Tuning a nanobody against a MaoC-like domain

The surface this nanobody covers, on a MaoC-like domain-containing protein from Actinomycetes, takes in a patch near the N-terminus, the side of a helix and neighbouring strands. It offers a mix of charged, polar and small hydrophobic side chains.

The target sequence: MPRIFHDLDEIEAALDQEMGPTDWLTVDQPRIDAFADATGDHQWIHVDTARAAAGPYGGTIAHGYLTLSLIPGFGERLFTLAAGSGRVNYGVNRARFPAPVPSGSRVRAVARFVDLRRTPAGAALTVRYTLGIDKGAKPACVAETVTLILPARDTTFPETGRRPT

The starting nanobody: QVQLQESGGGLVQPGGSLRLSCAASGDVSSIKVIGWYRQSPGKQRELVATIDSGGGTYHVYSVKGRFTISRENAKNAWYLQMNSLKPEDTGVYYCHAVLKFNADSWGQGTQVTVSS

Modelled complex:
């Protein structure tokens, strides 16, 4: 079961504690091809299996951005934020792709809450995700995301127009 | 989308009891946590209690021992049993769902008034 965080105090108490790992996810060629189609990035190292077999990686590799894009799904399996009147995916502070992900490799994630900045307008939670590669020495992706946790309003219903990203 | 509908509010004397109900429809499989919030006039909406998909519950200190959140087995309905009600419990009570990917859904609210 993913850990559930009901308020900012529970989140703060969990700072610097590692959550996970998730189960493994296979990054196969159909997934890579679908990402290429969605983004328009059909560089041969990702999609041309014959050419990539003779290339620097001995086969196709996933886009770095594909690994970053897996984070919301992994996050769903690691924790649930139930704090505040709503939550907004605000941004990514930084992302790095230390190792390539060959087609057919398995990846999994751990997460760590690394900062919680409280303000009168709510809070900003920074989460560091590390995606490991099965049998790999270096991670596929290390990224810090920022989630805004919105406060309750004092005189009106909360705005419910927030949408998942 | 998930739609939530509360019921069971009303007028009750101090010391009395009420049971609020929340019914969910739509993409109910996306619900990760159900919560009850309340809002008194002129105040911020505040958390009262939550229940997760595994049945784990959380109650804020001010209602612990008096209120119990629960789930109807095999149904998309949740309850807040409120006992030993006090005038400070007066407010509009909202059912809330935390959904997948940080989405939320809110009910329309049901009025609870604790007065002699």
């Amino acid at each position: 079961m993913p850990r559930i965080f009901h308020d900012l105090d529970e989140i703060e108490a969990a700072l610097d504690q590692e959550m996970g790992p998730t189960d493994w996810l296979t990054v196969d060629q159909p997934r890579i091809d679908a990402f290429a189609d969605a983004t328009g990035d059909h560089q041969w190292i990702h999609v041309d299996t014959a050419r990539a077999a003779a290339g620097p990686y001995g086969g196709t590799i996933a886009h770095g951005y594909l690994t970053l894009s897996l984070i919301p799904g992994f996050g769903e399996r690691l924790f649930t934020l139930a704090a505040g009147s709503g939550r907004v995916n605000y941004g990514v502070n930084r992302a790095r792709f230390p190792a390539p992900v060959p087609s057919g490799s398995r990846v999994r994630a751990v997460a760590r809450f690394v900062d919680l900045r409280r303000t009168p307008a709510g809070a900003a939670l920074t989460v560091r995700y590390t995606l490991g590669i099965d049998k790999g020495a270096k991670p596929a992706c290390v990224a810090e995301t920022v989630t805004l946790i919105l406060p309750a309003r004092d005189t009106t219903f909360p705005e419910t127009g927030r949408r998942p990203t | 989308q998930v739609q939530l509908q509360e019921s069971g509010g009303g007028l009750v004397q101090p010391g009395g009891s009420l049971r609020l109900s929340c019914a969910a429809s739509g993409d109910v499989s996306s619900i990760k946590v159900i919560g009850w919030y309340r809002q008194s006039p002129g105040k911020q909406r505040e958390l009262v209690a939550t229940i997760d998909s595994g049945g784990g519950t959380y109650h804020v200190y001010s209602v612990k021992g008096r209120f119990t959140i629960s789930r109807e087995n095999a149904k998309n309905a949740w309850y807040l049993q409120m006992n030993s009600l006090k005038p400070e419990d007066t407010g509009v009570y909202y059912c809330h769902a935390v959904l997948k990917f940080n989405a939320d859904s809110w009910g329309q609210g049901t009025q609870v008034t604790v007065s002699s």

Residues are numbered sequentially along each chain, without an antibody numbering scheme. All structures and outcomes here are computed, not measured. Each trial alters the best design so far, called the reference, and is compared with it.

Trial 1 changes lysine 100 to glutamine in the nanobody's CDR3 loop. Predicted affinity holds steady. Both side chains only graze the target's Glu76, so the positive charge seems to contribute little. The starting design remains the reference.

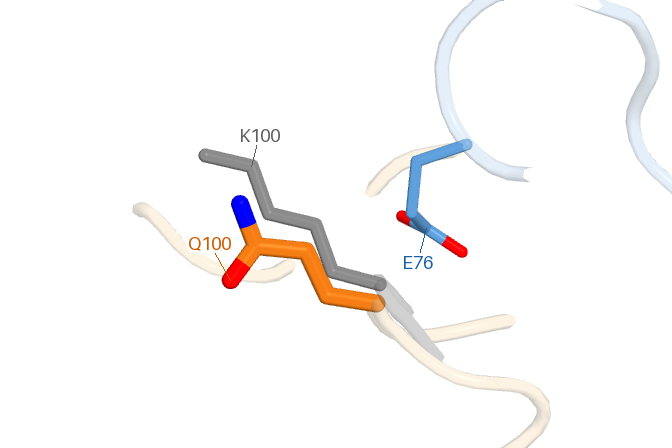
Lysine 100 to glutamine beside Glu76, with the old side chain gray, the new one orange and target residues blue. These views use one predicted model apiece and draw its polar contacts as dashes; the description keeps to bonds found in a majority of the models.

Trial 2 changes aspartate 104 to glutamine, also in CDR3, and computed binding goes down. The aspartate forms a salt bridge with the target's Arg87, while the variant cannot be placed reliably. The longer, neutral glutamine may be a poor substitute, though that does not mean only an acid will do.

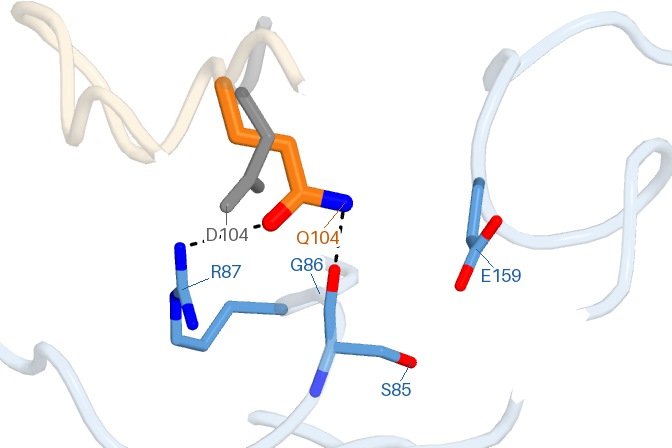
Aspartate 104 to glutamine near the target's Ser85, Gly86 and Arg87.

Trial 3 combines aspartate 52 to valine in CDR2 with phenylalanine 101 to arginine and aspartate 104 to serine. Predicted affinity falls sharply. In the reference, Asp52 rests against the target's Ile4, Phe101 covers its Pro72 and Glu76, and Asp104 pairs with its Arg87. With all three disturbed and no dependable structure, the loss cannot be apportioned.

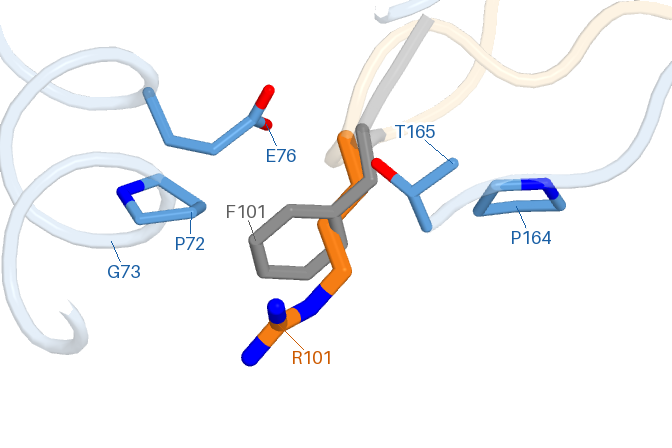
Phenylalanine 101 to arginine, overlaid on the reference pose near the target's Pro72, Gly73 and Glu76.

Trial 4 pairs lysine 32 to methionine in CDR1 with phenylalanine 101 to tyrosine. Computed binding goes far down, and the docking becomes uncertain. Methionine cannot reproduce the lysine's salt bridge to the target's Glu76 or its hydrogen bond to Thr80, while tyrosine adds a hydroxyl to the ring lying against the helix. Either could be responsible.

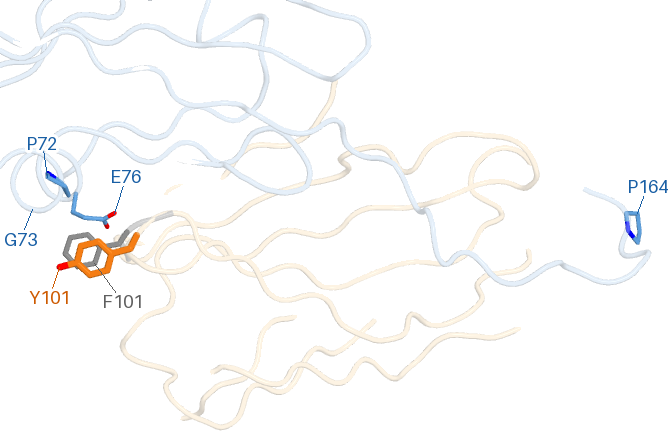
Phenylalanine 101 to tyrosine by the target's Pro72, Gly73 and Glu76.

Trial 5 changes threonine 50 to leucine in CDR2 and aspartate 104 to threonine. Predicted affinity rises. Leucine gives up a hydrogen bond to the target's His6 but still lies against it, and Thr104 replaces the salt bridge to the target's Arg87 with a hydrogen bond. Hydrophobic contact may suit the histidine ring, but neither change is tested alone. Both enter the reference.

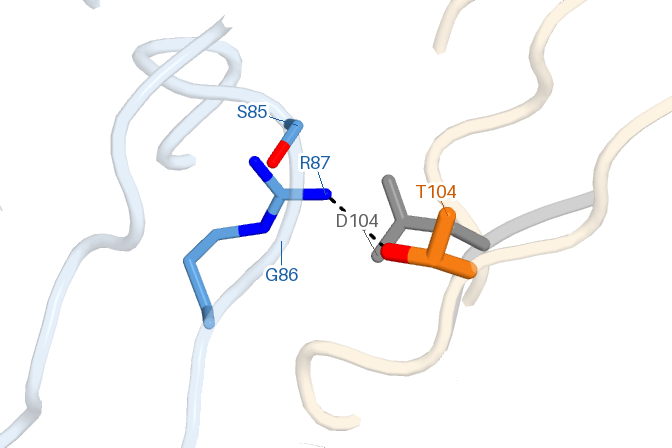
Aspartate 104 to threonine alongside the target's Ser85, Gly86 and Arg87.

Trial 6 brings together aspartate 52 to threonine, tyrosine 58 to arginine in CDR2, and phenylalanine 101 to arginine. The result is a large fall in predicted affinity, with no trustworthy placement. The original side chains meet the target at Ile4, at His6 and Asp7, and at Pro72 and Glu76, respectively. This trial cannot tell which replacement hurts.

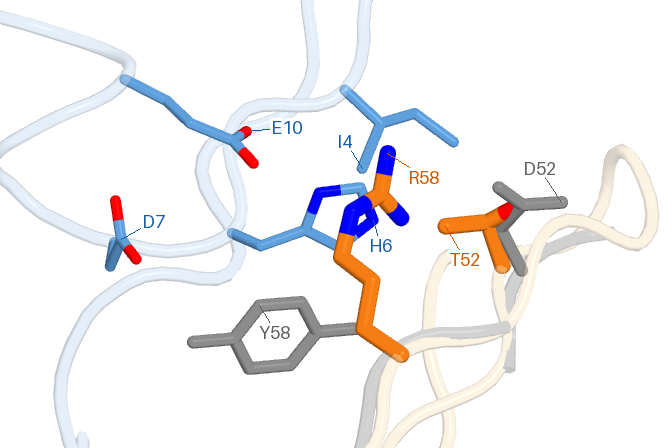
Tyrosine 58 to arginine and aspartate 52 to threonine, overlaid on the reference pose by the target's Ile4, His6, Asp7 and Glu10.

Trial 7 changes only alanine 103 to glycine in CDR3. Computed binding goes down steeply, and no convincing complex emerges. The alanine merely brushes the target's Arg87, so the contacts do not explain this result.

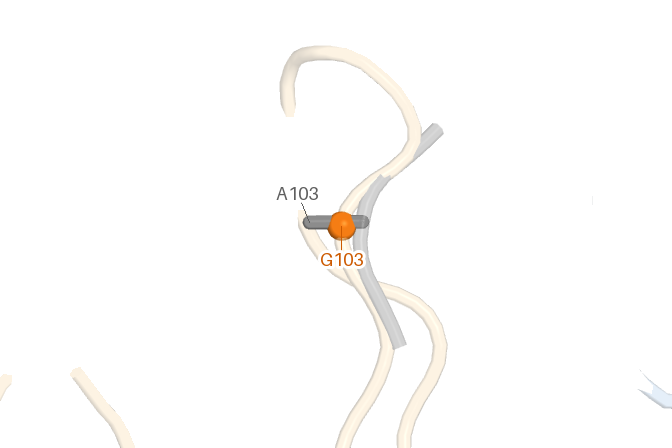
Alanine 103 to glycine, overlaid on the reference pose, with no target residue close enough to draw.

Trial 8 changes leucine 50 to tryptophan and asparagine 102 to isoleucine in CDR3. Predicted affinity falls a long way, leaving the binding mode unclear. Tryptophan may be too bulky where leucine meets the target's His6. Isoleucine's side chain, meanwhile, cannot make the hydrogen bond that Asn102 forms with the target's Asn89 while resting against Arg87.

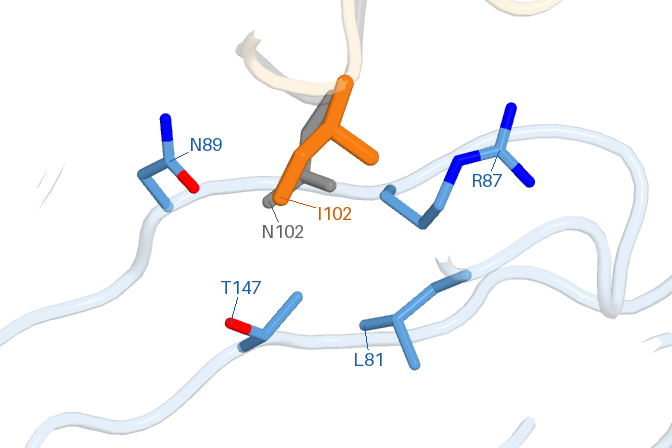
Asparagine 102 to isoleucine, overlaid on the reference pose near the target's Arg87 and Asn89.

Trial 9 changes lysine 32 to arginine and leucine 50 to histidine, and computed binding goes down. Arginine keeps the salt bridge to the target's Glu76 but loses the lysine's close fit and hydrogen bonds at Glu76 and Thr80. His50 touches the target's His6 and Ala82, while CDR3 loses hydrogen bonds to the target's Asn89 and Arg87. Charge alone may not be enough at position 32.

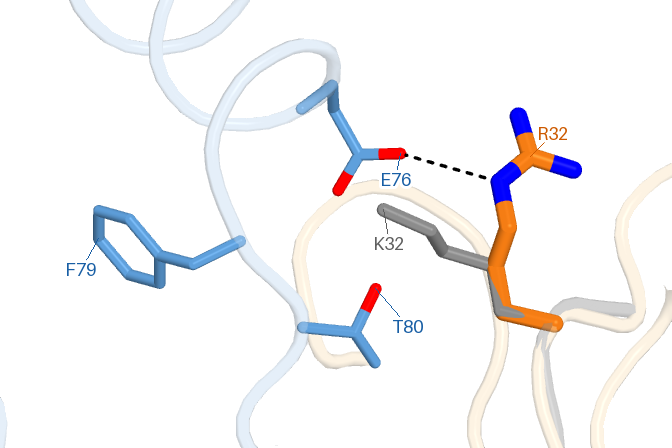
Lysine 32 to arginine next to the target's Glu76, Phe79 and Thr80.

Trial 10 makes three CDR3 changes: valine 98 to leucine, alanine 103 to glycine and threonine 104 to phenylalanine. Predicted affinity is essentially unchanged. Leu98 keeps contact with the target's Arg87 but leaves Ala82, Gly103 has no consistent partner, and Phe104 trades the Arg87 hydrogen bond for contact with the target's Gly86. The nanobody shifts, and new framework contact with the target's Ala152 may help offset the losses. The reference stays.

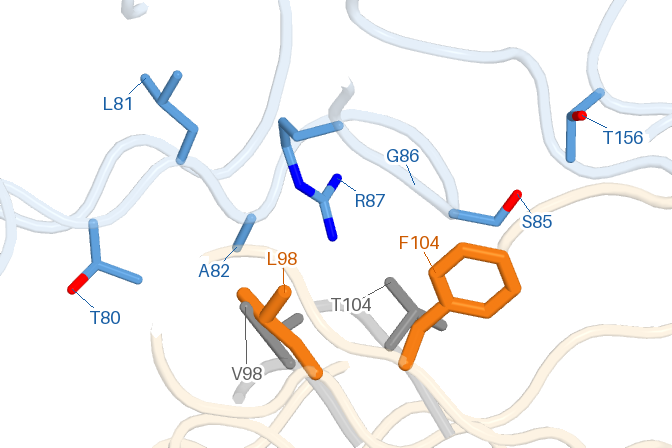
Threonine 104 to phenylalanine and valine 98 to leucine near the target's Ala82, Gly86 and Arg87.

Trial 11 combines lysine 32 to glycine and valine 33 to aspartate in CDR1 with leucine 50 to alanine. Computed binding goes down dramatically, and the complex is poorly defined. Glycine removes the side chain holding the target's Glu76 and Thr80, aspartate puts charge where valine meets the target's Ala82, and alanine offers less surface to its His6. All are plausible costs.

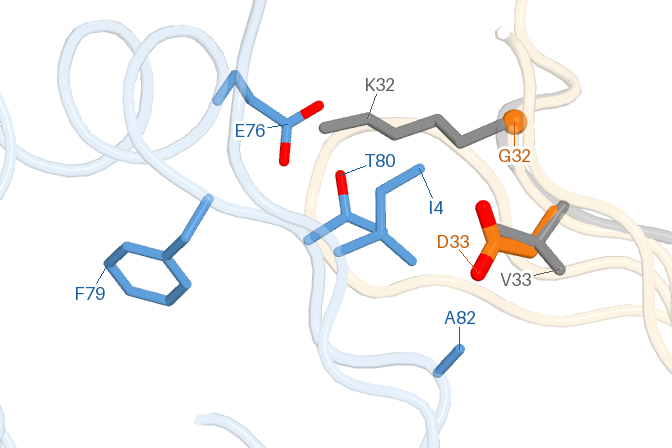
Valine 33 to aspartate and lysine 32 to glycine, overlaid on the reference pose by the target's Glu76, Thr80 and Ala82.

Trial 12 changes tyrosine 58 to arginine, lysine 100 to glutamine and alanine 103 to glycine. Up goes computed binding. Where tyrosine touches the target's His6 and hydrogen bonds to Asp7, arginine hydrogen bonds to His6 and forms a salt bridge with Glu10. The nanobody's Asp52 also gains a hydrogen bond to His6, although Leu50 loses touch with it and Lys32 loses hydrogen bonds. Contacts at 100 and 103 are unchanged. All three changes are carried forward, including the glycine that fares so badly alone.

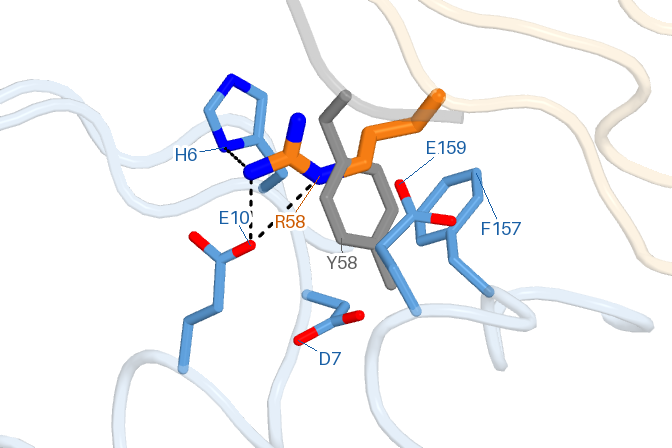
Tyrosine 58 to arginine facing the target's His6, Asp7 and Glu10.

Trial 13 changes arginine 58 back to tyrosine. Predicted affinity falls. The nanobody shifts, regaining the hydrogen bond to the target's Asp7 but losing the Glu10 salt bridge and the hydrogen bonds from positions 52 and 58 to the target's His6. This isolates a benefit of arginine, probably because its long, positive side chain suits the acidic patch. Arg58 stays.

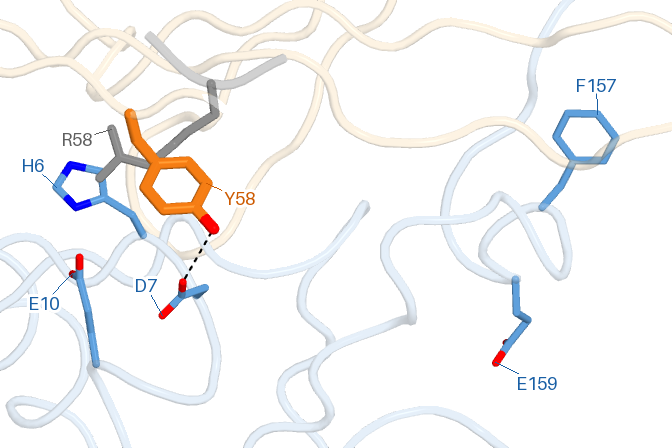
Arginine 58 to tyrosine by the target's His6, Asp7 and Glu10.

Trial 14 changes serine 53 to proline in CDR2, and predicted affinity rises. Serine hardly reaches the target's Ile4, whereas the proline ring sits against it. The nanobody's Val33 also meets Ile4, and its Leu50 and Asp52 settle against the target's His6, though its His96 loses a hydrogen bond to the target's Ser85 backbone. Proline likely supplies hydrophobic surface and may stiffen the loop. It joins the reference.

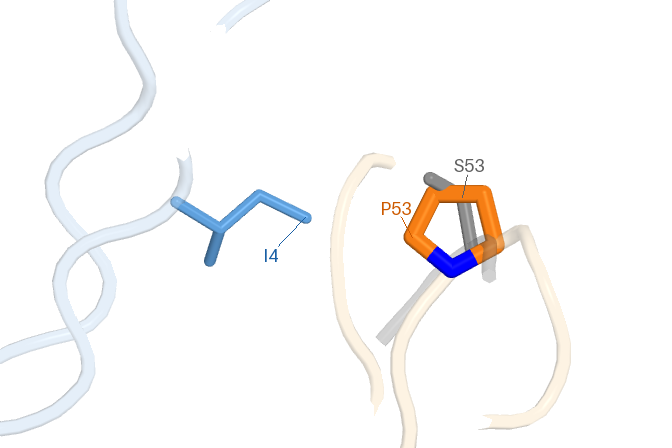
Serine 53 to proline beside the target's Ile4.

Trial 15 pairs aspartate 52 to asparagine with asparagine 102 to serine. Computed binding goes down heavily, with no reliable arrangement of the chains. Asp52 touches the target's Ile4 and hydrogen bonds to His6, and Asn102 links the target's Arg87 and Asn89. Both replacements are polar, so the lost charge at 52 or shorter reach at 102 may matter.

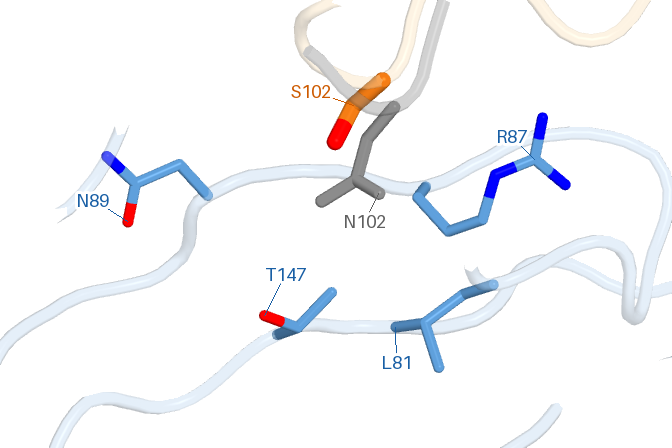
Asparagine 102 to serine, shown with the target's Leu81, Arg87, Asn89 and Thr147.

The best design overall comes from trial 14 and carries Leu50, Pro53, Arg58, Gln100, Gly103 and Thr104. Its predicted affinity is far above that of the start, and its interface is modelled with confidence.

The final sequence: QVQLQESGGGLVQPGGSLRLSCAASGDVSSIKVIGWYRQSPGKQRELVALIDPGGGTRHVYSVKGRFTISRENAKNAWYLQMNSLKPEDTGVYYCHAVLQFNGTSWGQGTQVTVSS

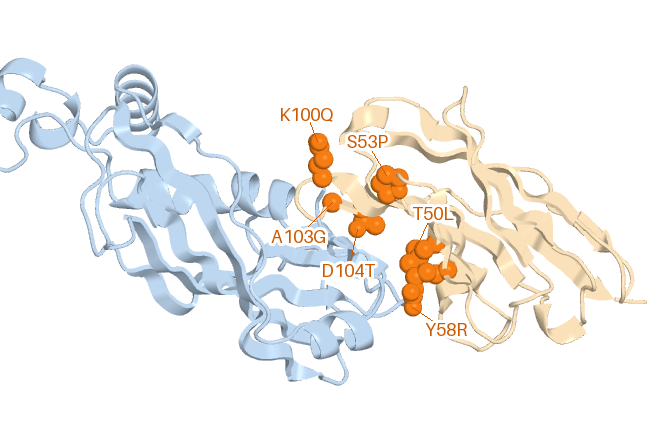
The final complex, with the target pale blue, the nanobody pale orange and side chains that differ from the start as orange spheres.

The predictions most clearly favor two CDR2 residues: proline at 53 against the target's Ile4, and arginine at 58, which ends up bridging the target's Asp7 and Glu10 beside His6. Nearby, they support moderately sized hydrophobic residues at nanobody positions 33 and 50. The target's Arg87 accepts neutral partners, with contact from Val98 and hydrogen bonds from Thr104 and the Gly103 backbone, though that glycine depends on its context.

They also favor keeping Lys32 for the target's Glu76 and Thr80, Asp52 for its His6, Phe101 for its Pro72 and Glu76, and Asn102 for its Asn89. Every variant altering one of these four loses predicted affinity, though always alongside other changes. Even conservative swaps there are best avoided, as is glutamine at 104, while position 100 takes lysine or glutamine about equally well.